Fitting an antibody to a molybdopterin synthase sulfur carrier subunit

This site mixed acidic side chains with hydrophobic ones across helices, strands and loops. A binder had to cover the oily surface without burying charges unpaired. The target was the molybdopterin synthase sulfur carrier subunit from Rhabditina, and the binder was an antibody Fv. Every structure was computed, and every effect came from a model's assessment of the interface, not from measurement.

Target: MATPVEIRVRFFGKARELMACEETRATIPNTMSYQELKNLIFHELYIDLESIESACILAVDHTYLSDHSTVSLRPYSEVAIIPPLSGG

Starting design and first baseline: VH: EVQLVQSGPEVKKPGASIKVSCRASGYTSTSRRMTWVRQAPGQGLEWMGWIALRFGLTNSAQKFQGRVTMTTDTSTSTAYMEVRSLRSDDTAVYYCARRDSSKESSSPFQYWGQGTLVTVSS VL: DIVMTQSPLSLPVTLGQPASISCRSSRGSLSEDVISSLNWFQQRPGQSPRRLIHNVVPDKSGVPDRFSGSGSRTDFTLKISRVEAEDVGVYYCMQTVGQLATFGQGTKVEIK

Co-folded model of the target and the binder:
């Protein structure tokens, strides 16, 4: 069973506009698939971002994630939500 | 379509607790929030908080922290909201609300339950 | 903590005429971050509330074209271009910041 950890979630561009803030904290499981992380971010924790989900990419500790990644999070890992430049 | 059916009205004494249920039908995605809002008689809407249905993660207004517990039972597609140490000013209609995941809309307030009147009186 | 202040609290209206409701956020930032995530809700007598407008998000459905939102930073307005009898009810603004939200006090709209 994955252990909960507290992380920092940062919002850029359009995501920051939709959230009306630059950062939140969240406590989530420390290990999951990339798809599970996307579902948690866009469909549970930050649902105001759902409209831009398909255009966003996620980064963990400054590293972009791929479809086949297993995401491993440490206490206070940074999860960045990055919309495309044209979505701004 | 999603329907939210809440438990029936209740009368409670000060100091007691109340647990309001909200059962979702017609859609059962585990990637959804359930939001709770209350409305005292003749007063405006008051946002209470939400629960993330998949992992039971919660967030609530500072006013309710320590007194309100939100839980979920995924096997019955039911969310619960409990208020402890009830006072007369907790008398209100309590609403659950959530959104349909099949839409592009990002609002958690697409679908509302019918409301549950909780009356706190001695 | 955000305080949302609506004006007026009571609004008698005439059928067929325009009406508007103001909402001000007490958020301490003068940054652009306050511009987004403002919602408007309608509660008709005896009914559950429903969302009408997300001021900076275009996705809404089932809401008549006569409703529109505008505003910036801390000051927002809901407009009804031509009031109809079915518009009677209480209107609330709500701002979402991060994972938290706050409703305004409500504006009761009645036909004169």
């Amino acid at each position: 069973m994955a252990t909960p950890v507290e992380i920092r979630v940062r919002f850029f561009g359009k995501a920051r506009e939709l959230m009306a803030c630059e950062e939140t904290r969240a406590t989530i499981p420390n290990t999951m698939s990339y798809q599970e992380l996307k579902n948690l971010i866009f469909h549970e924790l930050y649902i105001d971002l759902e409209s831009i989900e398909s255009a966003c990419i996620l980064a963990v500790d400054h590293t972009y994630l791929s479809d086949h990644s297993t995401v491993s999070l440490r206490p206070y890992s940074e999860v960045a939500i990055i919309p495309p430049l044209s979505g701004g | 379509e999603v329907q939210l059916v809440q438990s029936g009205p209740e009368v409670k004494k000060p100091g007691a607790s109340i647990k309001v249920s909200c059962r979702a039908s017609g859609y059962t995605s585990t990637s959804r929030r359930m939001t709770w809002v209350r409305q005292a008689p003749g007063q405006g809407l008051e946002w209470m908080g939400w629960i993330a249905l998949r992992f039971g993660l919660t967030n609530s207004a500072q006013k309710f922290q320590g007194r309100v517990t939100m839980t979920t039972d995924t096997s019955t597609s039911t969310a619960y909201m409990e208020v402890r140490s009830l006072r007369s000013d907790d008398t209100a209609v309590y609403y659950c609300a959530r959104r349909d995941s099949s839409k592009e809309s990002s609002s958690p307030f697409q679908y509302w339950g019918q409301g549950t009147l909780v009356t706190v009186s001695s | 903590d955000i305080v949302m202040t609506q004006s007026p609290l009571s609004l008698p209206v005439t059928l067929g005429q325009p009406a508007s409701i103001s909402c001000r956020s007490s958020r301490g930032s003068l940054s652009e971050d306050v511009i987004s995530s403002l919602n408007w809700f309608q509660q008709r007598p005896g009914q559950s509330p429903r969302r009408l407008i997300h001021n900076v998000v275009p996705d809404k459905s089932g809401v008549p074209d006569r409703f529109s939102g505008s505003g910036s930073r801390t000051d927002f307005t809901l407009k009804i271009s031509r009031v109809e009898a079915e518009d009677v009810g209480v209107y609330y603004c709500m701002q979402t910041v991060g994972q938290l939200a706050t409703f305004g006090q409500g504006t009761k709209v009645e036909i004169k």

Numbering ran sequentially along each chain. Binder residues carry VH or VL, and unlabelled residues belong to the target.

The first design combined VH F55Y, VH R99N and VL R27Y. VH Phe55 had rested on Pro29 and Leu40, VH Arg99 had touched Ile47 and paired with Glu50, and VL Arg27 had hydrogen-bonded to the Ala20 backbone. With these swaps, the predicted complex seemed more loosely bound. No reliable pose emerged, though losing the arginines near an acidic surface was a plausible cause.

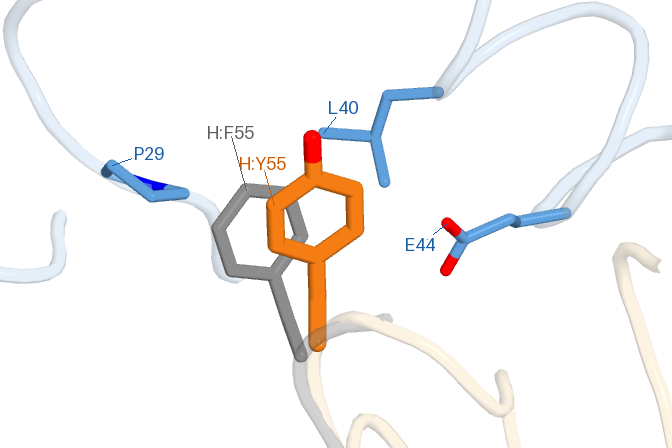
VH F55Y, laid onto the earlier pose near Pro29, Leu40 and Glu44, with the old side chain gray, the new one orange and target residues blue. Each close-up shows one of several predicted models, with close polar atoms joined by dashes; the text follows the consensus of the predictions, so the two can differ.

Next came VH S31D, VL R27S and VL G98D. VH Ser31 had grazed His43, while VL Arg27 and VL Gly98 had bonded to the backbone at Ala20 and Met19, respectively. The computed verdict was affinity-reducing. The pose was uncertain, but the added negative charge may have repelled the target.

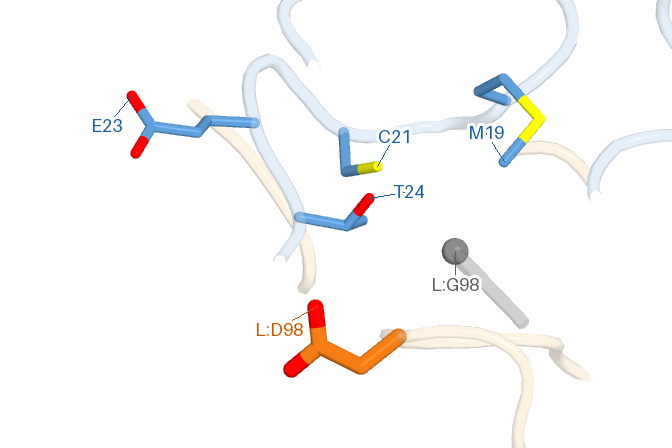
VL G98D near Met19, Cys21, Glu23 and Thr24.

VH S101N, VL S36T and VL G98S altered a faint contact with Glu50 and hydrogen bonds to the Glu17 and Met19 backbone, respectively. Given these swaps, the binder was expected to bind worse. Without a dependable pose, the cause remained unclear.

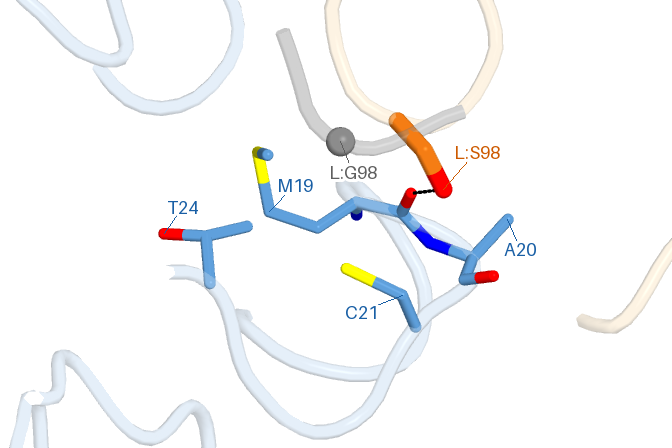
VL G98S beside Met19, Ala20, Cys21 and Thr24.

Another design carried VH A52I, VL V97Y and VL G98L. VH Ala52 had lain against Glu44, VL Val97 had brushed Met19 and Ala20, and VL Gly98 had made its backbone bond to Met19. The modeled complex suggested much tighter binding, and this became the baseline.

The pose shifted. VH Ile52 stayed against Glu44, VL Tyr97 hydrogen-bonded to the Ala20 backbone, and VL Leu98 nestled among Phe11, Met19, Cys21, Thr24 and Tyr46. Filling that largely hydrophobic patch, which glycine could not do, probably helped, although no swap was tested alone.

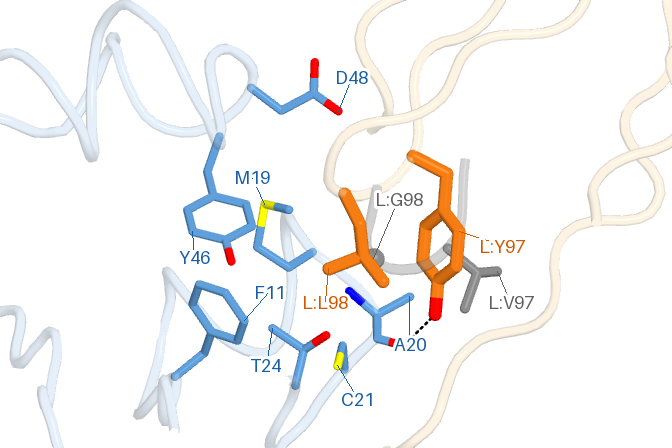
VL G98L and V97Y among Phe11, Met19, Ala20, Cys21, Thr24 and Tyr46.

VH S31T, VH R99T and VL T96G followed. VH Ser31 had skimmed Glu44, VH Arg99 had paired with Glu50, and VL Thr96 had hydrogen-bonded to Asp48. The swaps probably left the binder holding far less tightly, by prediction. VH Thr31 still skimmed Glu44, but VH Thr99 made no lasting contact and VL Gly96 only grazed Asp48. Leaving those acids without their partners was a likely cost.

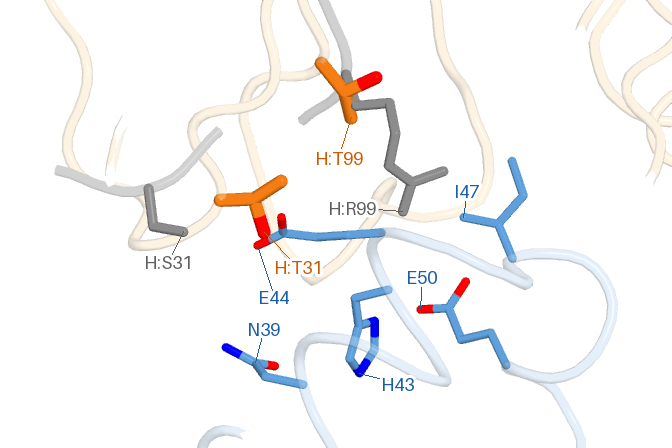
VH R99T and S31T near Glu44, Ile47 and Glu50.

VH F55L and VL G28R replaced a ring lying on Pro29 and Leu40 and a glycine brushing Ala20. For predicted binding, the pair was strongly detrimental. No trustworthy pose resulted. Leucine may have covered the proline less well than a flat ring, or arginine may have crowded the VL loop.

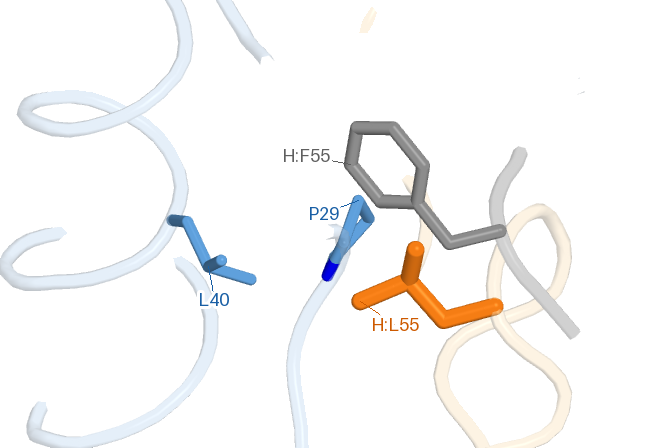
VH F55L beside Pro29 and Leu40.

Then came VH R54K and VL K60S. VH Arg54 had leaned on Glu36 and formed a salt bridge with it, while VL Lys60 had no stable contact. With these swaps, the modeled complex seemed more tightly bound, and both were carried forward. VH Lys54 kept the bridge, VL Ser60 stayed clear of the target, and VH Arg33 gained packing and a salt bridge with Glu44. That pairing may have helped, though neither swap explained it directly.

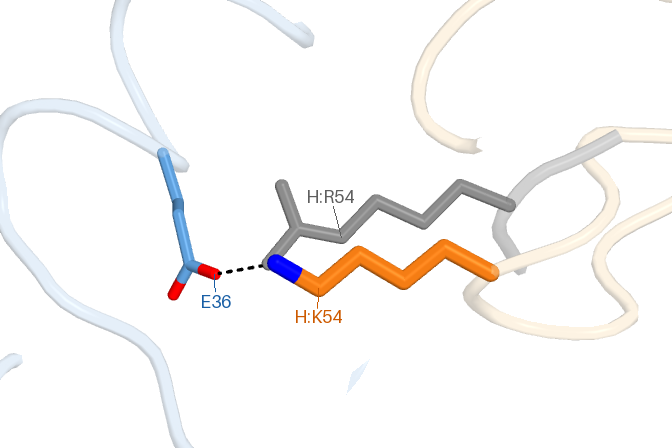
VH R54K next to Glu36.

VL T96Y and VL Y97M changed residues that now rested on Ile47 and hydrogen-bonded to the Met19 backbone, respectively. The prediction marked this design as affinity-reducing. VL Tyr96 still met Ile47, but VL Met97 only brushed Met19 and Ala20, and VH Arg33 lost its Glu44 bridge. Those polar losses apparently outweighed new packing elsewhere.

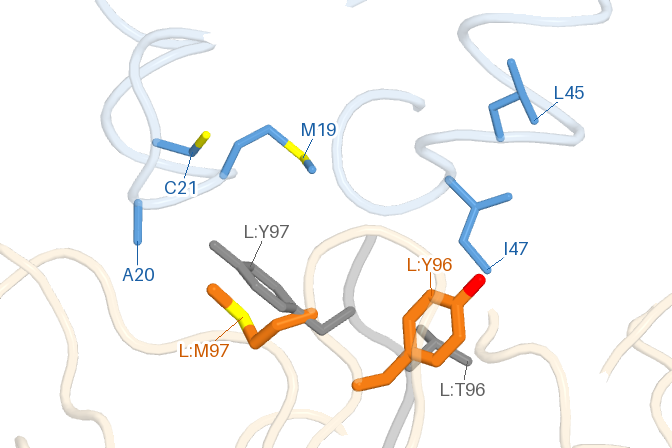
VL Y97M and T96Y near Met19, Ala20 and Ile47.

The next design held VH R33G, VH S106P and VL S37N. VH Arg33 had gripped Glu44 through charge, packing and hydrogen bonds, VH Ser106 had grazed Glu50, and VL Ser37 had bonded to Asp48. So altered, the binder was expected to bind far worse. VH Gly33 kept only a backbone bond, VH Pro106 lost touch, and VL Asn37 lay against Ile47. Salt bridges from VH Arg32 to Glu44 and VH Arg99 to Glu50 also vanished, suggesting that the acids were poorly compensated.

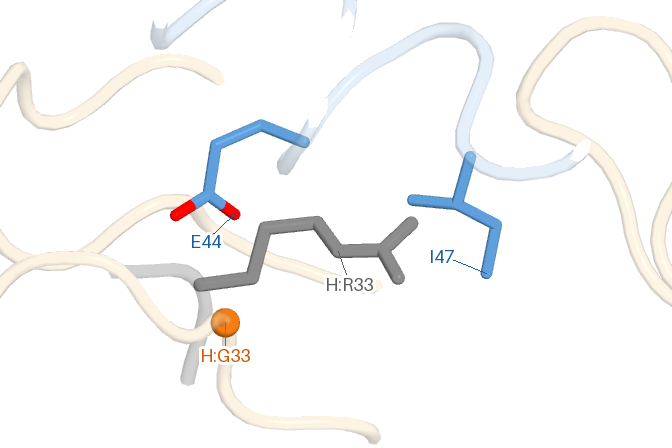
VH R33G near Glu44 and Ile47.

VH S31V, VL Y97L and VL L98N came next. VH Ser31 had skimmed Asn39 and Glu44, VL Tyr97 had bonded to the Met19 backbone, and VL Leu98 had pressed on Met19 and Tyr46. The model suggested much looser binding than the baseline's. VH Val31 made no stable contact, VL Leu97 lacked the hydrogen bond, and VL Asn98 packed only on Thr24. A polar amide probably suited the oily patch poorly.

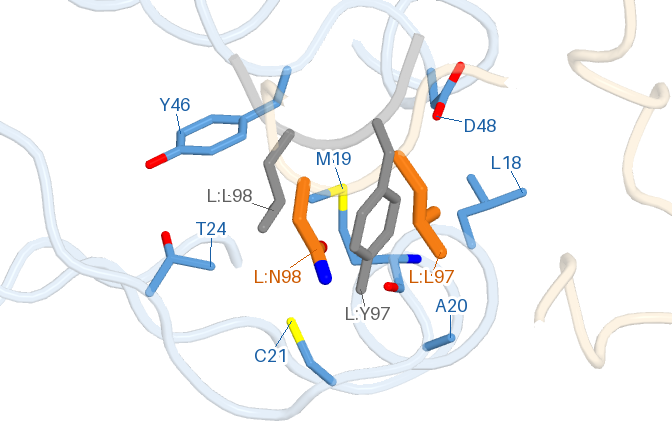
VL L98N and Y97L near Met19, Thr24 and Tyr46.

VH S31T, VH R33Y and VL L98K altered the light touch on Asn39 and Glu44, the arginine's hold on Glu44, and the packing on Met19 and Tyr46. The predicted hold was probably far weaker. No credible pose formed, but removing charge beside an acid while adding it beside hydrophobic residues could have hurt both sites.

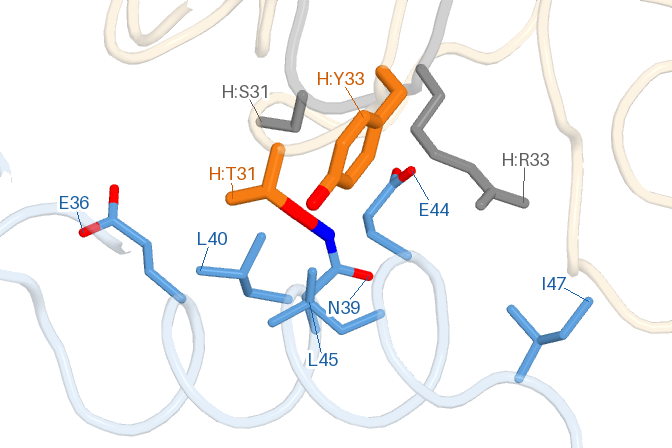
VH R33Y and S31T near Asn39, Glu44 and Ile47.

VH S106V, VL Y97H and VL L98F replaced the serine grazing Glu50, the tyrosine bonded to Met19, and the leucine against Met19 and Tyr46. As far as computed binding went, the set was highly detrimental. VH Val106 and VL His97 preserved the old contacts, but VL Phe98 sat on Cys21 and Thr24 instead, and the Glu44 salt bridges disappeared. Shape therefore seemed to matter as well as hydrophobicity.

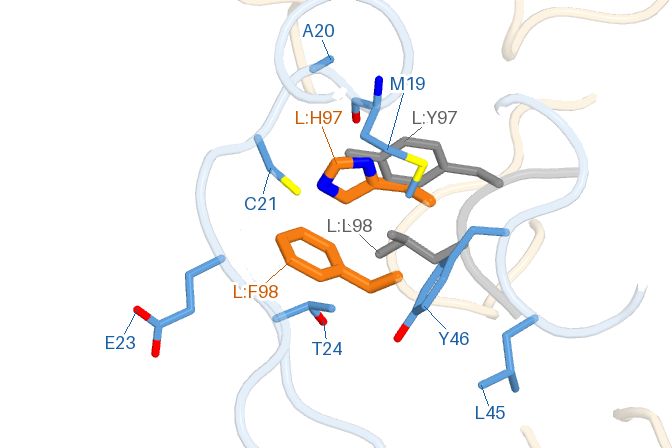
VL L98F and Y97H near Met19, Cys21, Thr24 and Tyr46.

VL Y97M, L98M and Q99Y changed the same tyrosine and leucine, plus a glutamine that had touched Leu45 and hydrogen-bonded to Tyr46. With these, the predicted complex seemed far more loosely bound. In a shifted pose, VL Met97 only brushed Met19, VL Met98 met Cys21, and VL Tyr99 lay on Tyr46 without a hydrogen bond. The loop had likely lost the polar contacts that positioned it.

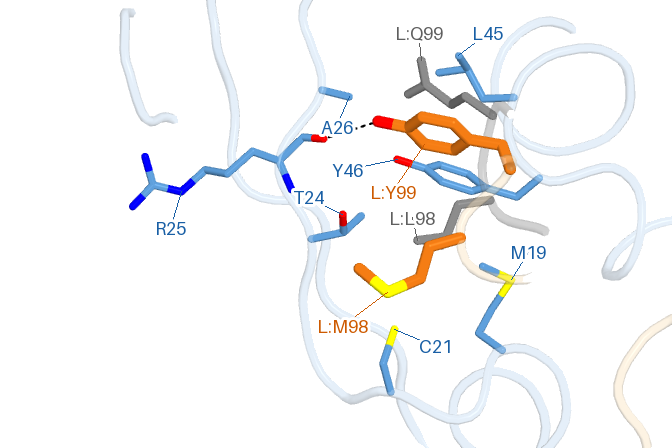
VL L98M and Q99Y near Met19, Cys21, Leu45 and Tyr46.

VH R33S, VL Y97V and VL L98G shortened the side chains engaging Glu44, the Met19 backbone, and the patch at Met19 and Tyr46. This design was predicted to be sharply affinity-reducing. VH Ser33 and VL Gly98 made only glancing contacts, and VL Val97 made none that lasted. The smaller residues presumably could not reach their partners.

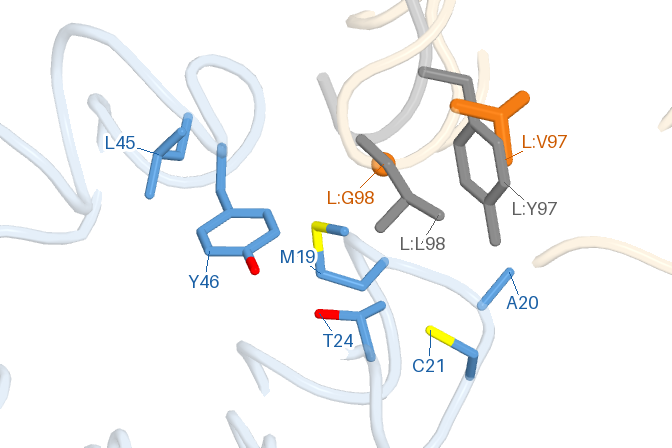
VL L98G and Y97V near Met19, Leu45 and Tyr46.

In VL R27N, D33L and S37R, the old residues had formed a salt bridge with Asp48, a salt bridge with Lys14, and a hydrogen bond to Asp48, respectively. Given these swaps, the binder was expected to bind worse. The pose moved, and VL Arg37 took over Asp48 and bonded to the Leu18 backbone. VL Asn27 lost contact, VL Leu33 only grazed Leu18, and the Glu44 bridges broke, so the new pairing apparently fell short.

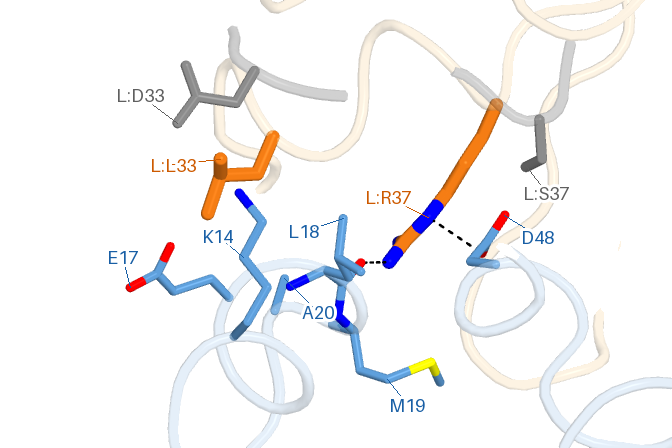
VL S37R and D33L near Lys14, Leu18 and Asp48.

VH F55Y, S102D and P108I changed a ring now resting only on Pro29 and two residues without stable contacts. The modeled complex suggested tighter binding, and this became the baseline. VH Tyr55 covered both Pro29 and Leu40, while VH Asp102 and VH Ile108 made no lasting contact. Broader coverage may have helped, but several losing designs also regained Leu40, and F55Y had lost in different company, so indirect effects on the VH loop remained possible.

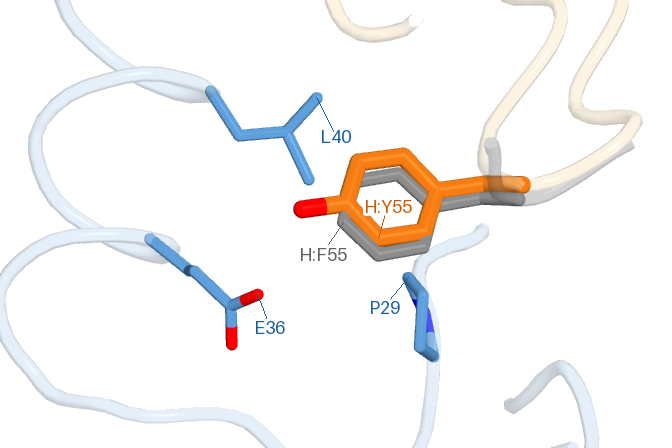
VH F55Y beside Pro29, Glu36 and Leu40.

That design was the best overall, with a confidently modeled interface and predicted binding far better than the start's. It carried VH A52I, R54K, F55Y, S102D and P108I, with VL K60S, V97Y and G98L.

Final design: VH: EVQLVQSGPEVKKPGASIKVSCRASGYTSTSRRMTWVRQAPGQGLEWMGWIILKYGLTNSAQKFQGRVTMTTDTSTSTAYMEVRSLRSDDTAVYYCARRDSDKESSSIFQYWGQGTLVTVSS VL: DIVMTQSPLSLPVTLGQPASISCRSSRGSLSEDVISSLNWFQQRPGQSPRRLIHNVVPDSSGVPDRFSGSGSRTDFTLKISRVEAEDVGVYYCMQTYLQLATFGQGTKVEIK

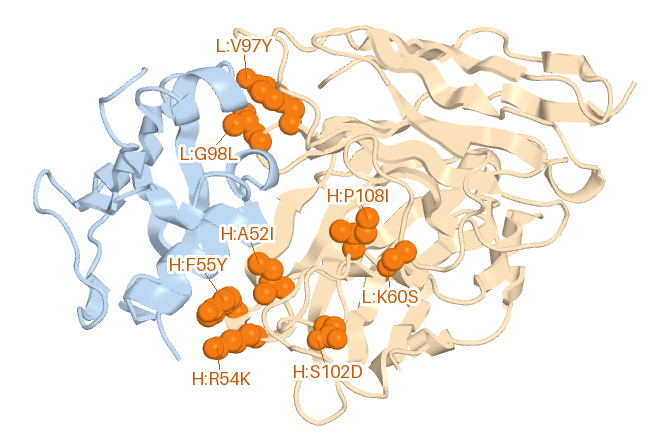
The whole final complex, with the target pale blue, the binder pale orange and side chains differing from the start as orange spheres.

The predictions favored positive or hydrogen-bonding partners for the target's acids: VH Arg32 and VH Arg33 at Glu44, VH Lys54 at Glu36, VH Arg99 at Glu50, and VL Arg27 and VL Ser37 at Asp48. For the hydrophobic surface, they favored leucine at VL 98 against Met19 and Tyr46 and an aromatic ring at VH 55 over Pro29 and Leu40, supported by VH Trp50 and VH Leu57. VL Tyr97 and VL Gln99 added hydrogen bonds to the Ala20 backbone and Tyr46.

The models argued against removing the arginines at VH 33, VH 99 or VL 27, replacing VL Tyr97, or making VL 98 polar, charged, tiny or differently shaped. Because swaps always came in groups, these preferences remained inferences.